The target was a DUF4332 domain-containing protein from Pseudomonadota. Its binding site was a mostly helical surface with adjoining loops, addressed here by an antibody Fv. All structures and binding effects described below were predicted by computation, and none was measured.

Target sequence: MSNVQTLPGAFPLHEDKDFLTESEWVIFKLLCRPVSSFADSDAAELSAATGNQVTPERCDELIRITRIHQLAGLGSWISRILAQAGLSERDMLELSPDTITDRVNRKLGYRLCNDATSRALAALQQQWINSNTAQQH

Starting Fv: VH: QVQLQESGPGLVKPSQTLSLTCTVSGYSITSGYDSNWIRQHPGKGLEWIGYIDSDGDTYYNPSLKSRVTISRDTSKNQFSLKLSSVTAADTAVYYCARDSTDTIYWGQGTLVTVSS VL: DVVMTQSPLSLPVTLGQPASISCRSSQSFNDDNLGFFVEWFQQRPGQSPRLLIYGNSYRASGVPDRFSGSGSGTDFTLKISRVEAEDVGVYYCYQELNGIPTFGQGTKLEIK

Predicted starting complex, target first:
């Protein structure tokens, strides 16, 4: 909804509610920590900033969601599911598409992803690898 | 190389059970691939019937679910389709297929005619 | 549940001219899903179908670059930049997200 650009220390945007529970959103709003800043965070340090009201494990999950969501072609809902399935940005680059889709399906308890999804992921994965290599160096 | 071949009767009488077998070579049906049945009606398009996954779990097109059974024989590297209570509307070319990351491998197809 | 609707159902084309086939889905997925991916199959006369396009726009192995796919939301298109005699056949759009695969009705491409 909001078109407001995030500034260092700014409130989490209204869109950050796609990733956070209501209580988490209030906590990170009070800390002036937008979700966009989580990708560069350490889970233990982020949790400690909340007085451990958000656990280190949940902070690790939030960090993984944010890093996965930076990959082109992935929306916020699927980024949450991927992270909840135990996947990281590195896993998205390195695991076979069939392994990724299998973990999503097992997490959901029904078959959302299939071989058409795996074919598309293989192509996306190559794009992410090529883009990541070019940008890092 | 990967091959799938359909076999079974080409003619089935109404109200009987259509039974087809797909014989697979070049891979194992337990190796993480879905084993599909798809049909193509004369002068019409393709219709997915169902599949059996590498663990033996089955998934069926809801429009056919009450009449369809897909099974496998892992020792023969085969999977099979049974469609009960057939009518002339079940006349079609029946394909078996393996879905995979690189492409879909199709059998040659076999025509099954339902006629009295 | 997802209905894939193709147009046209019959497509006569002069050799060397472009061809375009449309496919519309009954559901739209935005970027909050794993992307709604449409595939295109070609079935030449007397042959089994083969995969042409996956992930909306990626060509399958061995598919000539005169074939291209595009689209998003509910509207997807297969284009052939210069139709050749070997392109005669039926073209199907296809999806299998949400576990129930569905095909479009098919578009019969003929040389006129």
């Amino acid at each position: 909804m909001s078109n407001v650009q995030t500034l260092p220390g700014a409130f989490p945007l209204h869109e950050d509610k796609d990733f956070l529970t209501e209580s988490e959103w209030v906590i990170f709003k009070l800390l002036c920590r937008p979700v966009s800043s989580f990708a560069d965070s350490d889970a233990a340090e982020l949790s400690a900033a909340t007085g451990n009201q958000v656990t280190p494990e949940r902070c690790d999950e939030l960090i993984r969601i944010t890093r996965i969501h930076q990959l082109a072609g992935l929306g916020s809902w699927i980024s949450r599911i991927l992270a909840q399935a135990g996947l990281s940005e590195r896993d998205m680059l390195e695991l076979s598409p069939d392994t990724i889709t299998d973990r999503v399906n097992r997490k959901l308890g029904y078959r959302l992803c299939n071989d058409a999804t795996s074919r598309a992921l293989a192509a996306l994965q190559q794009q992410w690898i090529n883009s990541n290599t070019a940008q890092q160096h | 190389q990967v091959q799938l071949q359909e076999s079974g009767p080409g003619l089935v009488k109404p109200s009987q059970t259509l039974s087809l077998t797909c014989t697979v070579s070049g891979y194992s049906i337990t190796s993480g691939y879905d084993s599909n049945w798809i049909r193509q009606h004369p002068g019409k398009g393709l219709e997915w019937i169902g599949y059996i996954d590498s663990d033996g779990d089955t998934y069926y097109n809801p429009s056919l679910k009450s009449r369809v059974t897909i099974s496998r024989d892992t020792s023969k590297n085969q999977f099979s389709l049974k469609l009960s209570s057939v009518t002339a509307a079940d006349t079609a070319v029946y394909y078996c297929a393996r879905d995979s990351t690189d492409t879909i491998y199709w059998g040659q197809g076999t025509l099954v005619t339902v006629s009295s | 549940d997802v209905v894939m609707t193709q147009s046209p159902l019959s497509l006569p084309v002069t050799l060397g001219q472009p061809a375009s086939i449309s496919c519309r889905s009954s559901q739209s997925f935005n970027d909050d899903n794993l992307g709604f991916f449409v595939e295109w199959f070609q079935q030449r006369p007397g042959q089994s179908p083969r995969l042409l396009i996956y992930g909306n726009s990626y060509r399958a192995s061995g598919v000539p670059d005169r074939f291209s796919g595009s689209g998003s939301g509910t509207d997807f298109t297969l284009k052939i930049s210069r139709v050749e005699a070997e392109d005669v056949g039926v073209y199907y759009c296809y999806q299998e997200l949400n576990g129930i695969p569905t095909f479009g009705q098919g578009t019969k491409l003929e040389i006129k």

Binder residues are marked HC (heavy chain) or LC (light chain), and unmarked residues belong to the target. Numbering runs sequentially along each chain and does not follow an antibody scheme.

The site comprised a loop and helix spanning Gly73 to Ile78, the helical Asp98, a loop from Arg111 to Asn114, and a helix from Asp115 to Gln127. In the starting design, which served as the first lead, Arg111 formed a salt bridge with HC Asp34, and Arg119 formed salt bridges with HC Asp99, LC Glu39 and LC Glu96.

## Round 1

Replacing HC serine 100 with alanine was predicted to weaken binding. In CDR-H3, the serine had hydrogen-bonded to Arg119 through its backbone, whereas the variant could not be placed reliably on the target. Alanine has the same backbone, so the missing hydroxyl may have mattered indirectly, through the shape of the loop. The starting design was retained.

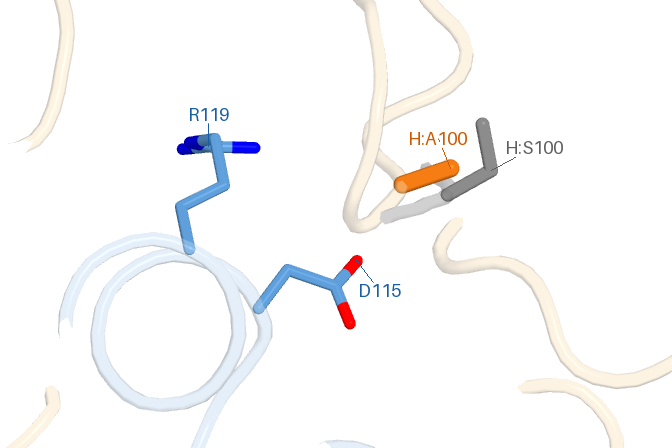
HC serine 100 to alanine near Asp115 and Arg119, with the old side chain in gray, the new one in orange and target residues in blue. These views use one predicted model apiece and draw its polar contacts as dashes; some don't hold up in repeat predictions, and the text doesn't count them.

## Round 2

The variant combining HC aspartate 34 to serine, HC aspartate 99 to serine and LC leucine 97 to phenylalanine was predicted to be affinity-enhancing. The aspartates, in CDR-H1 and CDR-H3, had formed salt bridges but also lay close to the like-charged Asp115. Both serines hydrogen-bonded to Asp115 instead, and HC Ser99 also bonded to Arg119. In CDR-L3, LC Phe97 kept the leucine's contact with Leu112 and reached Trp77.

Relief of charge repulsion plausibly outweighed the lost salt bridges, although the contributions could not be separated. All three replacements entered the current lead.

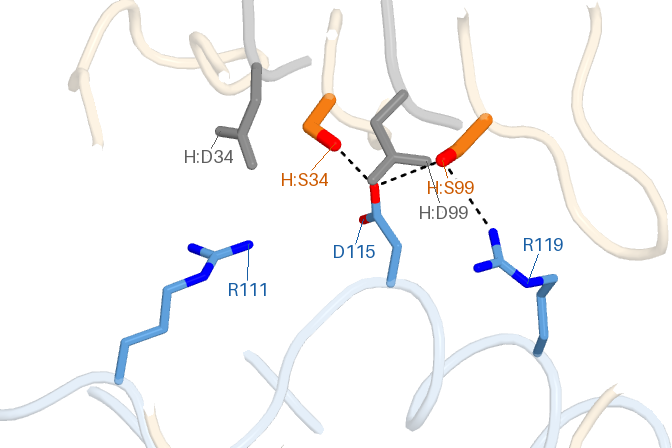
HC aspartate 99 to serine and HC aspartate 34 to serine, with Arg111, Asp115 and Arg119.

## Round 3

On changing HC serine 100 to threonine, modelled engagement with the target intensified greatly. The serine had only grazed Arg119 in the current lead, while threonine restored the backbone hydrogen bond. LC Leu34 also gained a backbone bond to Thr117. Threonine keeps the hydroxyl and adds a branching methyl group, which may have steadied CDR-H3 in a suitable conformation. The replacement was carried forward.

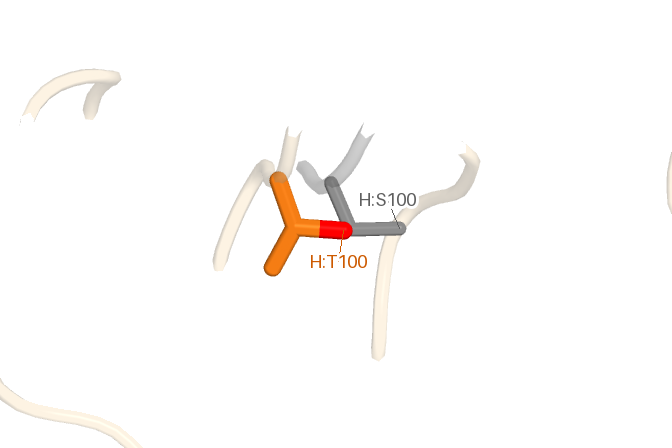
HC serine 100 to threonine, with no target residue near enough to be drawn.

## Round 4

The joint change of HC serine 99 to aspartate, LC glycine 35 to phenylalanine and LC asparagine 98 to aspartate severely hurt predicted binding. No dependable pose emerged. In the current lead, HC Ser99 bonded to Asp115 and Arg119, LC Gly35 lay lightly against Leu112, Asn114 and Thr117, and LC Asn98 skirted Tyr110 and Arg111. Renewed repulsion from Asp115 or crowding by the new ring in CDR-L1 could have contributed. None of the replacements was kept.

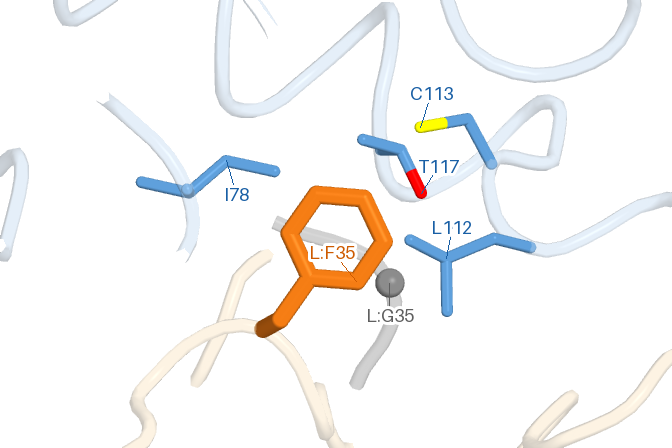
LC glycine 35 to phenylalanine, with the variant superposed on the earlier design's pose beside Ile78, Leu112, Cys113 and Thr117.

## Round 5

With HC tyrosine 33 to glycine, HC threonine 101 to asparagine and HC threonine 103 to aspartate, the Fv appeared in the model to bind more tightly. HC Asn101 packed against Ser118, where the threonine had only brushed Arg119 and Ala122. HC Gly33 gave up the tyrosine's packing on Asp98, Asp115 and Ser118, and HC position 103 remained marginal to Arg119. Elsewhere, LC Phe37 gained contact with Ala116 and HC Ser34 lost its backbone bond to Asp115.

Removing the ring may have made room for the asparagine near Ser118, but no replacement was tested alone. This variant became the current lead.

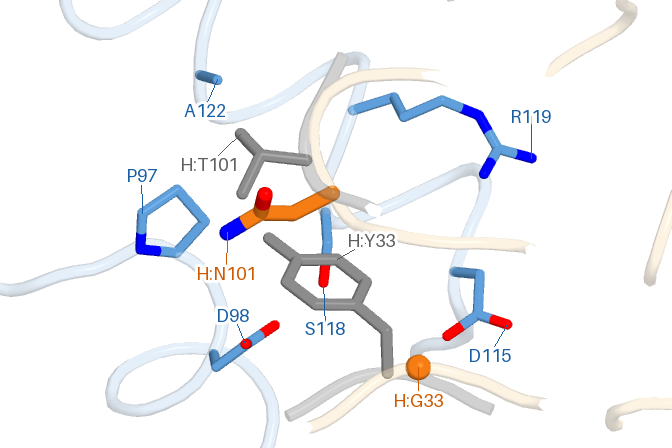
HC threonine 101 to asparagine and HC tyrosine 33 to glycine, with Pro97, Asp98, Asp115, Ser118, Arg119 and Ala122.

## Round 6

Together, HC aspartate 102 to tryptophan, LC aspartate 32 to threonine and LC asparagine 98 to tyrosine were predicted to weaken binding greatly. The tryptophan packed on Ala122, whereas the aspartate had only bordered Arg119. However, LC Thr32 lost the aspartate's packing and backbone hydrogen bond with Gly75, and LC Tyr98 found no stable contact. The HC Asn101 contact with Ser118 and the LC Leu34 bond to Thr117 also disappeared. The added hydrophobic contact apparently did not offset these losses, and the current lead stood.

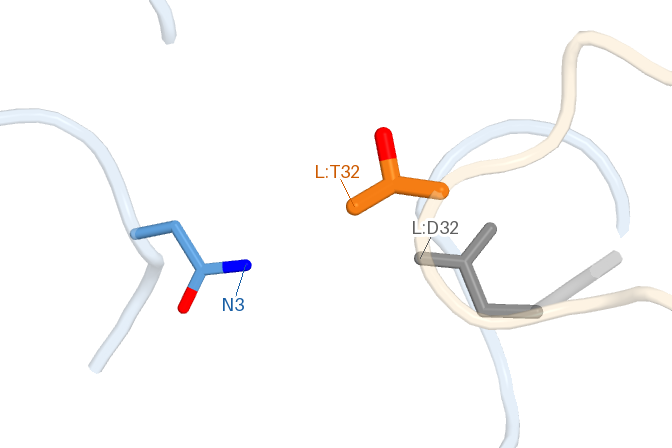
LC aspartate 32 to threonine, with the old binder superposed on the new pose and Asn3 of the target shown.

## Round 7

The reversion of HC threonine 100 to serine was predicted to be affinity-lowering. The backbone bond to Arg119 persisted, but the pose shifted. HC Ser99 lost its bond to Arg119 and LC Asp32 its bond to Gly75, while HC Asn101 moved from Ser118 to Pro97. A new salt bridge between LC Glu96 and Arg111 did not appear to compensate. As in round 3, the methyl group seemed to help position the binder, and threonine was retained.

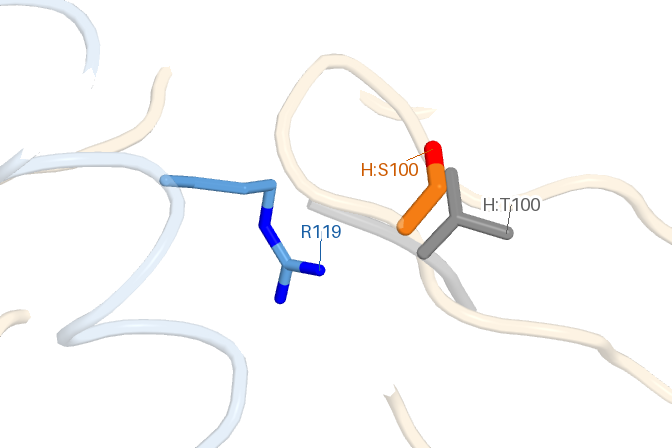
HC threonine 100 to serine beside Arg119.

## Round 8

With HC serine 34 to aspartate, LC aspartate 32 to tyrosine and LC tyrosine 58 to arginine, predicted engagement faded sharply. The variant had no well-defined pose. The original residues had hydrogen-bonded to Asp115, Gly75 and Gln127, respectively, so separate parts of the interface were disturbed at once. Returning an acid to the vicinity of Asp115 was one plausible cause. The variant was discarded.

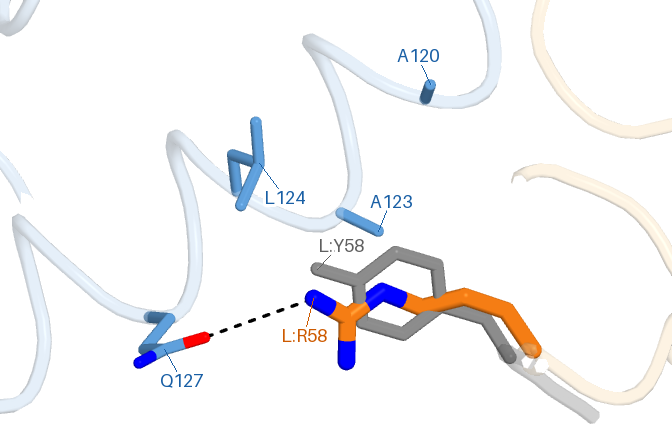
LC tyrosine 58 to arginine, with Ala120, Ala123, Leu124 and Gln127.

## Round 9

Changing LC glycine 55 to threonine, LC tyrosine 58 to glutamine and LC glycine 99 to leucine badly hurt modelled binding. The threonine and leucine packed on Ala120 and Arg111, which the glycines had scarcely reached. In CDR-L2, however, LC Gln58 reproduced neither the tyrosine's packing on Ala123 and Gln127 nor its hydrogen bond to Gln127. CDR-L1 also lost its backbone bonds to Gly75 and Thr117. A flexible amide may be a poor substitute for a flat ring lying against the helix, though its share of the effect was unknown. The current lead was unchanged.

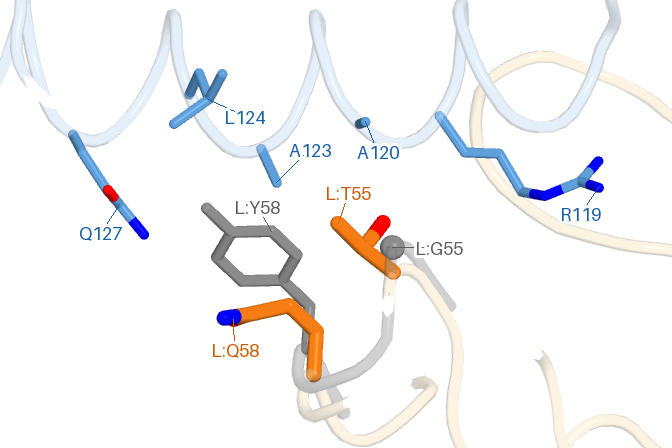
LC tyrosine 58 to glutamine and LC glycine 55 to threonine, with Arg119, Ala120, Ala123, Leu124 and Gln127.

## Round 10

With LC asparagine 98 to aspartate alone, the Fv was predicted to bind far less tightly. Both residues made only glancing contacts around Arg111 and Asn114, and the aspartate formed no salt bridge. In CDR-L1, the bonds to Gly75 and Thr117 were lost, as was the packing of LC Leu34 on Leu74. The local contacts did not explain so large an effect, which may have arisen through the arrangement of neighboring loops. The same replacement could also have contributed in round 4. Asparagine was kept.

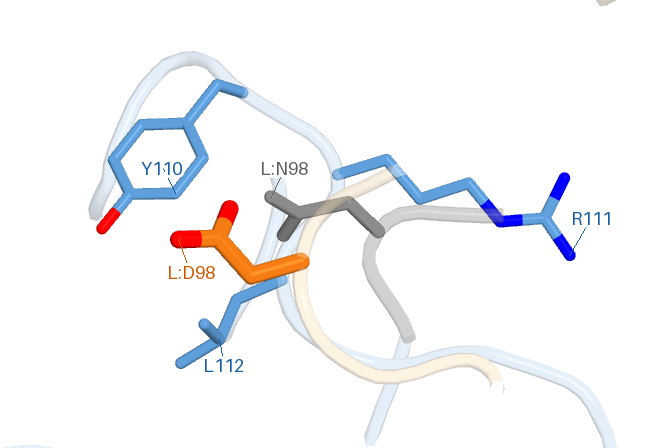
LC asparagine 98 to aspartate, with Tyr110, Arg111 and Leu112.

## Round 11

The combination of HC serine 99 to aspartate, HC asparagine 101 to threonine and LC phenylalanine 36 to asparagine markedly weakened predicted binding. HC Asp99 recovered the salt bridge to Arg119 but again placed a negative charge beside Asp115, in place of the serine's hydrogen bond. HC Thr101 kept contact with Ser118, added packing on Pro97 and bonded to Asp98. LC position 36 had no steady target contact in either form. The result was consistent with repulsion at Asp115, although removing the LC ring could also have unsettled CDR-L1. The variant was not adopted.

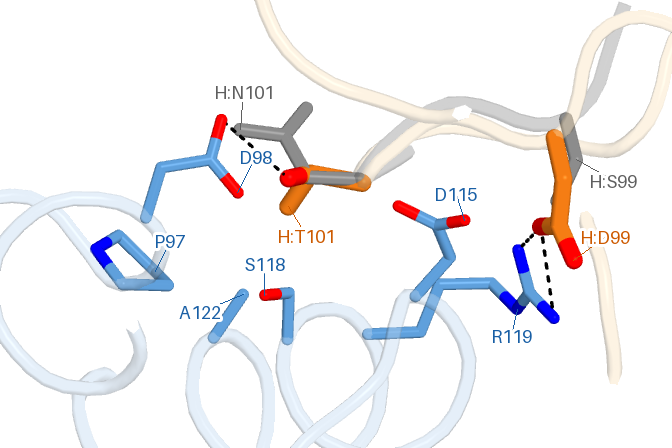
HC asparagine 101 to threonine and HC serine 99 to aspartate, with Pro97, Asp98, Asp115, Ser118, Arg119 and Ala122.

## Round 12

The variant bearing HC serine 34 to lysine, LC glycine 35 to threonine and LC tyrosine 54 to arginine was computed to be strongly affinity-lowering. Its placement on the target was uncertain. The framework residue LC Tyr54 had packed on Arg119, Ala120 and Ala123, so an arginine there might have been repelled by Arg119. Lysine could in principle pair with Asp115, as serine had by hydrogen bonding, but is much longer. Threonine added bulk where glycine had lain close to Leu112 and Asn114. The current lead was retained.

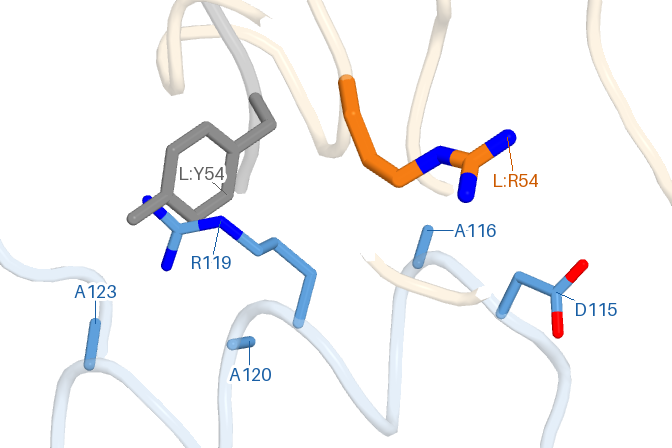
LC tyrosine 54 to arginine, with Asp115, Ala116, Arg119, Ala120 and Ala123.

## Round 13

After replacement of LC glycine 99 with asparagine, modelled engagement remained about steady. The asparagine packed on Arg111 and hydrogen-bonded to its side chain and backbone, where glycine had made little contact. Meanwhile, LC Asp32 exchanged its Gly75 bond for bonds to the backbone of Ser76 and Trp77. LC Leu34 traded Leu74 for Cys113, and LC Asn33 lost its packing on Trp77. Gains and losses may have cancelled, and glycine stayed in the current lead.

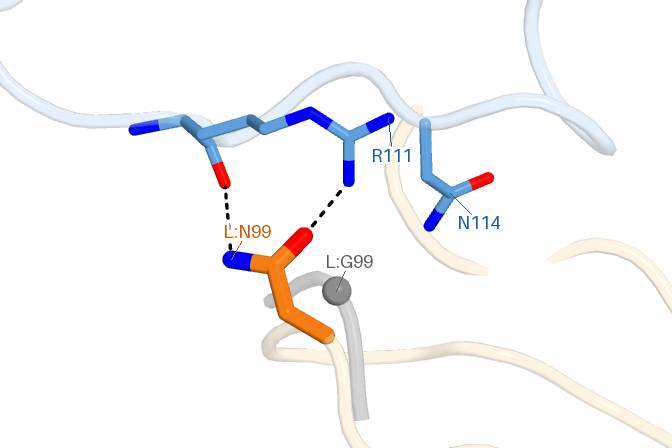
LC glycine 99 to asparagine, with Arg111 and Asn114.

## Round 14

The change of HC asparagine 101 to phenylalanine greatly hurt predicted binding. The ring maintained packing on Ser118 and extended it to Pro97. However, LC Glu96 lost its bond to the Asp115 backbone, LC Phe37 lost contact with Ala116, and LC Asp32 switched from Gly75 to Ser76. A bulky group at this edge may have displaced the light chain from its preferred seating. The replacement was dropped.

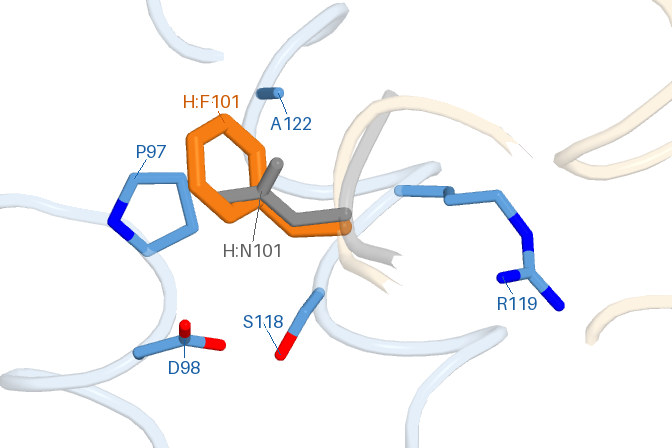
HC asparagine 101 to phenylalanine, with Pro97, Asp98, Ser118, Arg119 and Ala122.

## Round 15

With HC tyrosine 59 to aspartate, HC serine 99 to glycine and HC asparagine 101 to serine, the Fv appeared by computation to bind much less tightly. Glycine, lacking a hydroxyl, lost the hydrogen bonds to Asp115 and Arg119. HC Ser101 still packed on Ser118, while HC Asp59 in CDR-H2 lost even the tyrosine's faint contact with Arg111. The light-chain bonds to Gly75 and Thr117 were also lost. The pattern suggested that HC position 99 benefited from a hydrogen-bonding group as well as from neutrality, although this was not isolated. The current lead stood.

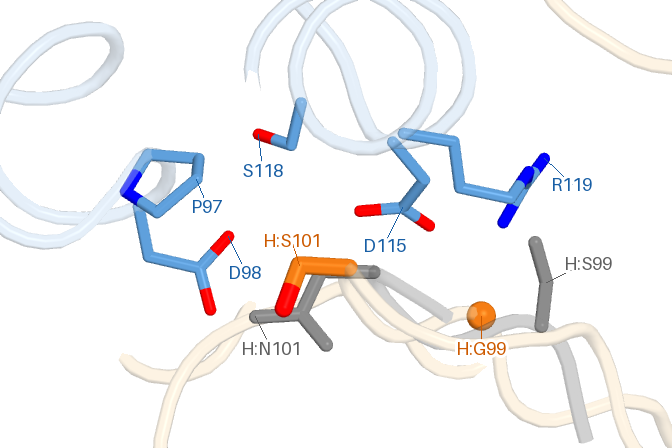
HC asparagine 101 to serine and HC serine 99 to glycine, with Pro97, Asp98, Asp115, Ser118 and Arg119.

## Round 16

Replacing LC phenylalanine 37 with isoleucine was predicted to weaken binding. Isoleucine still packed on Ala116 and Thr117 but no longer reached Ala120. LC Leu34 gained contact with Ala120 and Leu124, while LC Asp32 and LC Asn33 lost their hold on Gly75 and Trp77. The broader ring probably covered this face of small side chains better, and phenylalanine was retained.

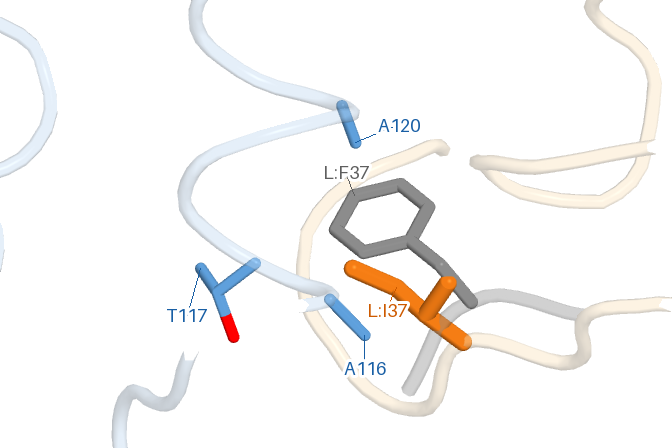
LC phenylalanine 37 to isoleucine, with Ala116, Thr117 and Ala120.

## Final design and interface preferences

The best design was the lead established in round 5. It differed from the start by HC Gly33, HC Ser34, HC Ser99, HC Thr100, HC Asn101, HC Asp103 and LC Phe97. It was predicted to bind far better than the starting Fv, and its interface was modelled with confidence.

Final Fv: VH: QVQLQESGPGLVKPSQTLSLTCTVSGYSITSGGSSNWIRQHPGKGLEWIGYIDSDGDTYYNPSLKSRVTISRDTSKNQFSLKLSSVTAADTAVYYCARSTNDDIYWGQGTLVTVSS VL: DVVMTQSPLSLPVTLGQPASISCRSSQSFNDDNLGFFVEWFQQRPGQSPRLLIYGNSYRASGVPDRFSGSGSGTDFTLKISRVEAEDVGVYYCYQEFNGIPTFGQGTKLEIK

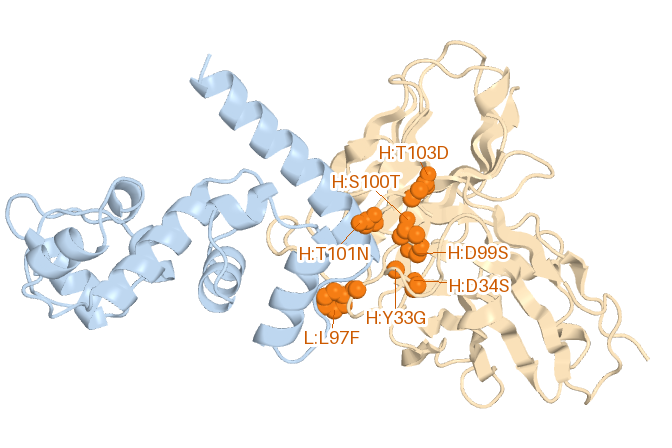
The final complex, with the target in pale blue, the binder in pale orange and side chains differing from the start as orange spheres.

The predictions centered on Asp115 and Arg119. They favored small, neutral hydrogen-bonding side chains at HC positions 34 and 99, facing Asp115, with the charge of Arg119 met by LC Glu39 and LC Glu96. Threonine was preferred at HC position 100, and asparagine over phenylalanine at HC position 101, beside Ser118.

Along the helix, the favored design laid aromatic rings from LC Phe37, LC Tyr54 and LC Tyr58 over the stretch from Ala116 to Gln127. HC Tyr51 held Arg111, and LC residues 32 to 34 engaged Leu74, Gly75, Trp77, Ile78 and Thr117 through packing and backbone bonds. Of these positions, only LC Phe37 was varied alone.

The predictions disfavored aspartate at LC position 98, a bulky ring at HC position 101 and isoleucine in place of LC Phe37. Combined replacements argued, less directly, against acids at HC positions 34 and 99, larger residues at LC Gly35, and loss of LC Tyr54 or LC Tyr58. Overall, they favored keeping the existing fit of both chains over adding a local contact that disturbed it.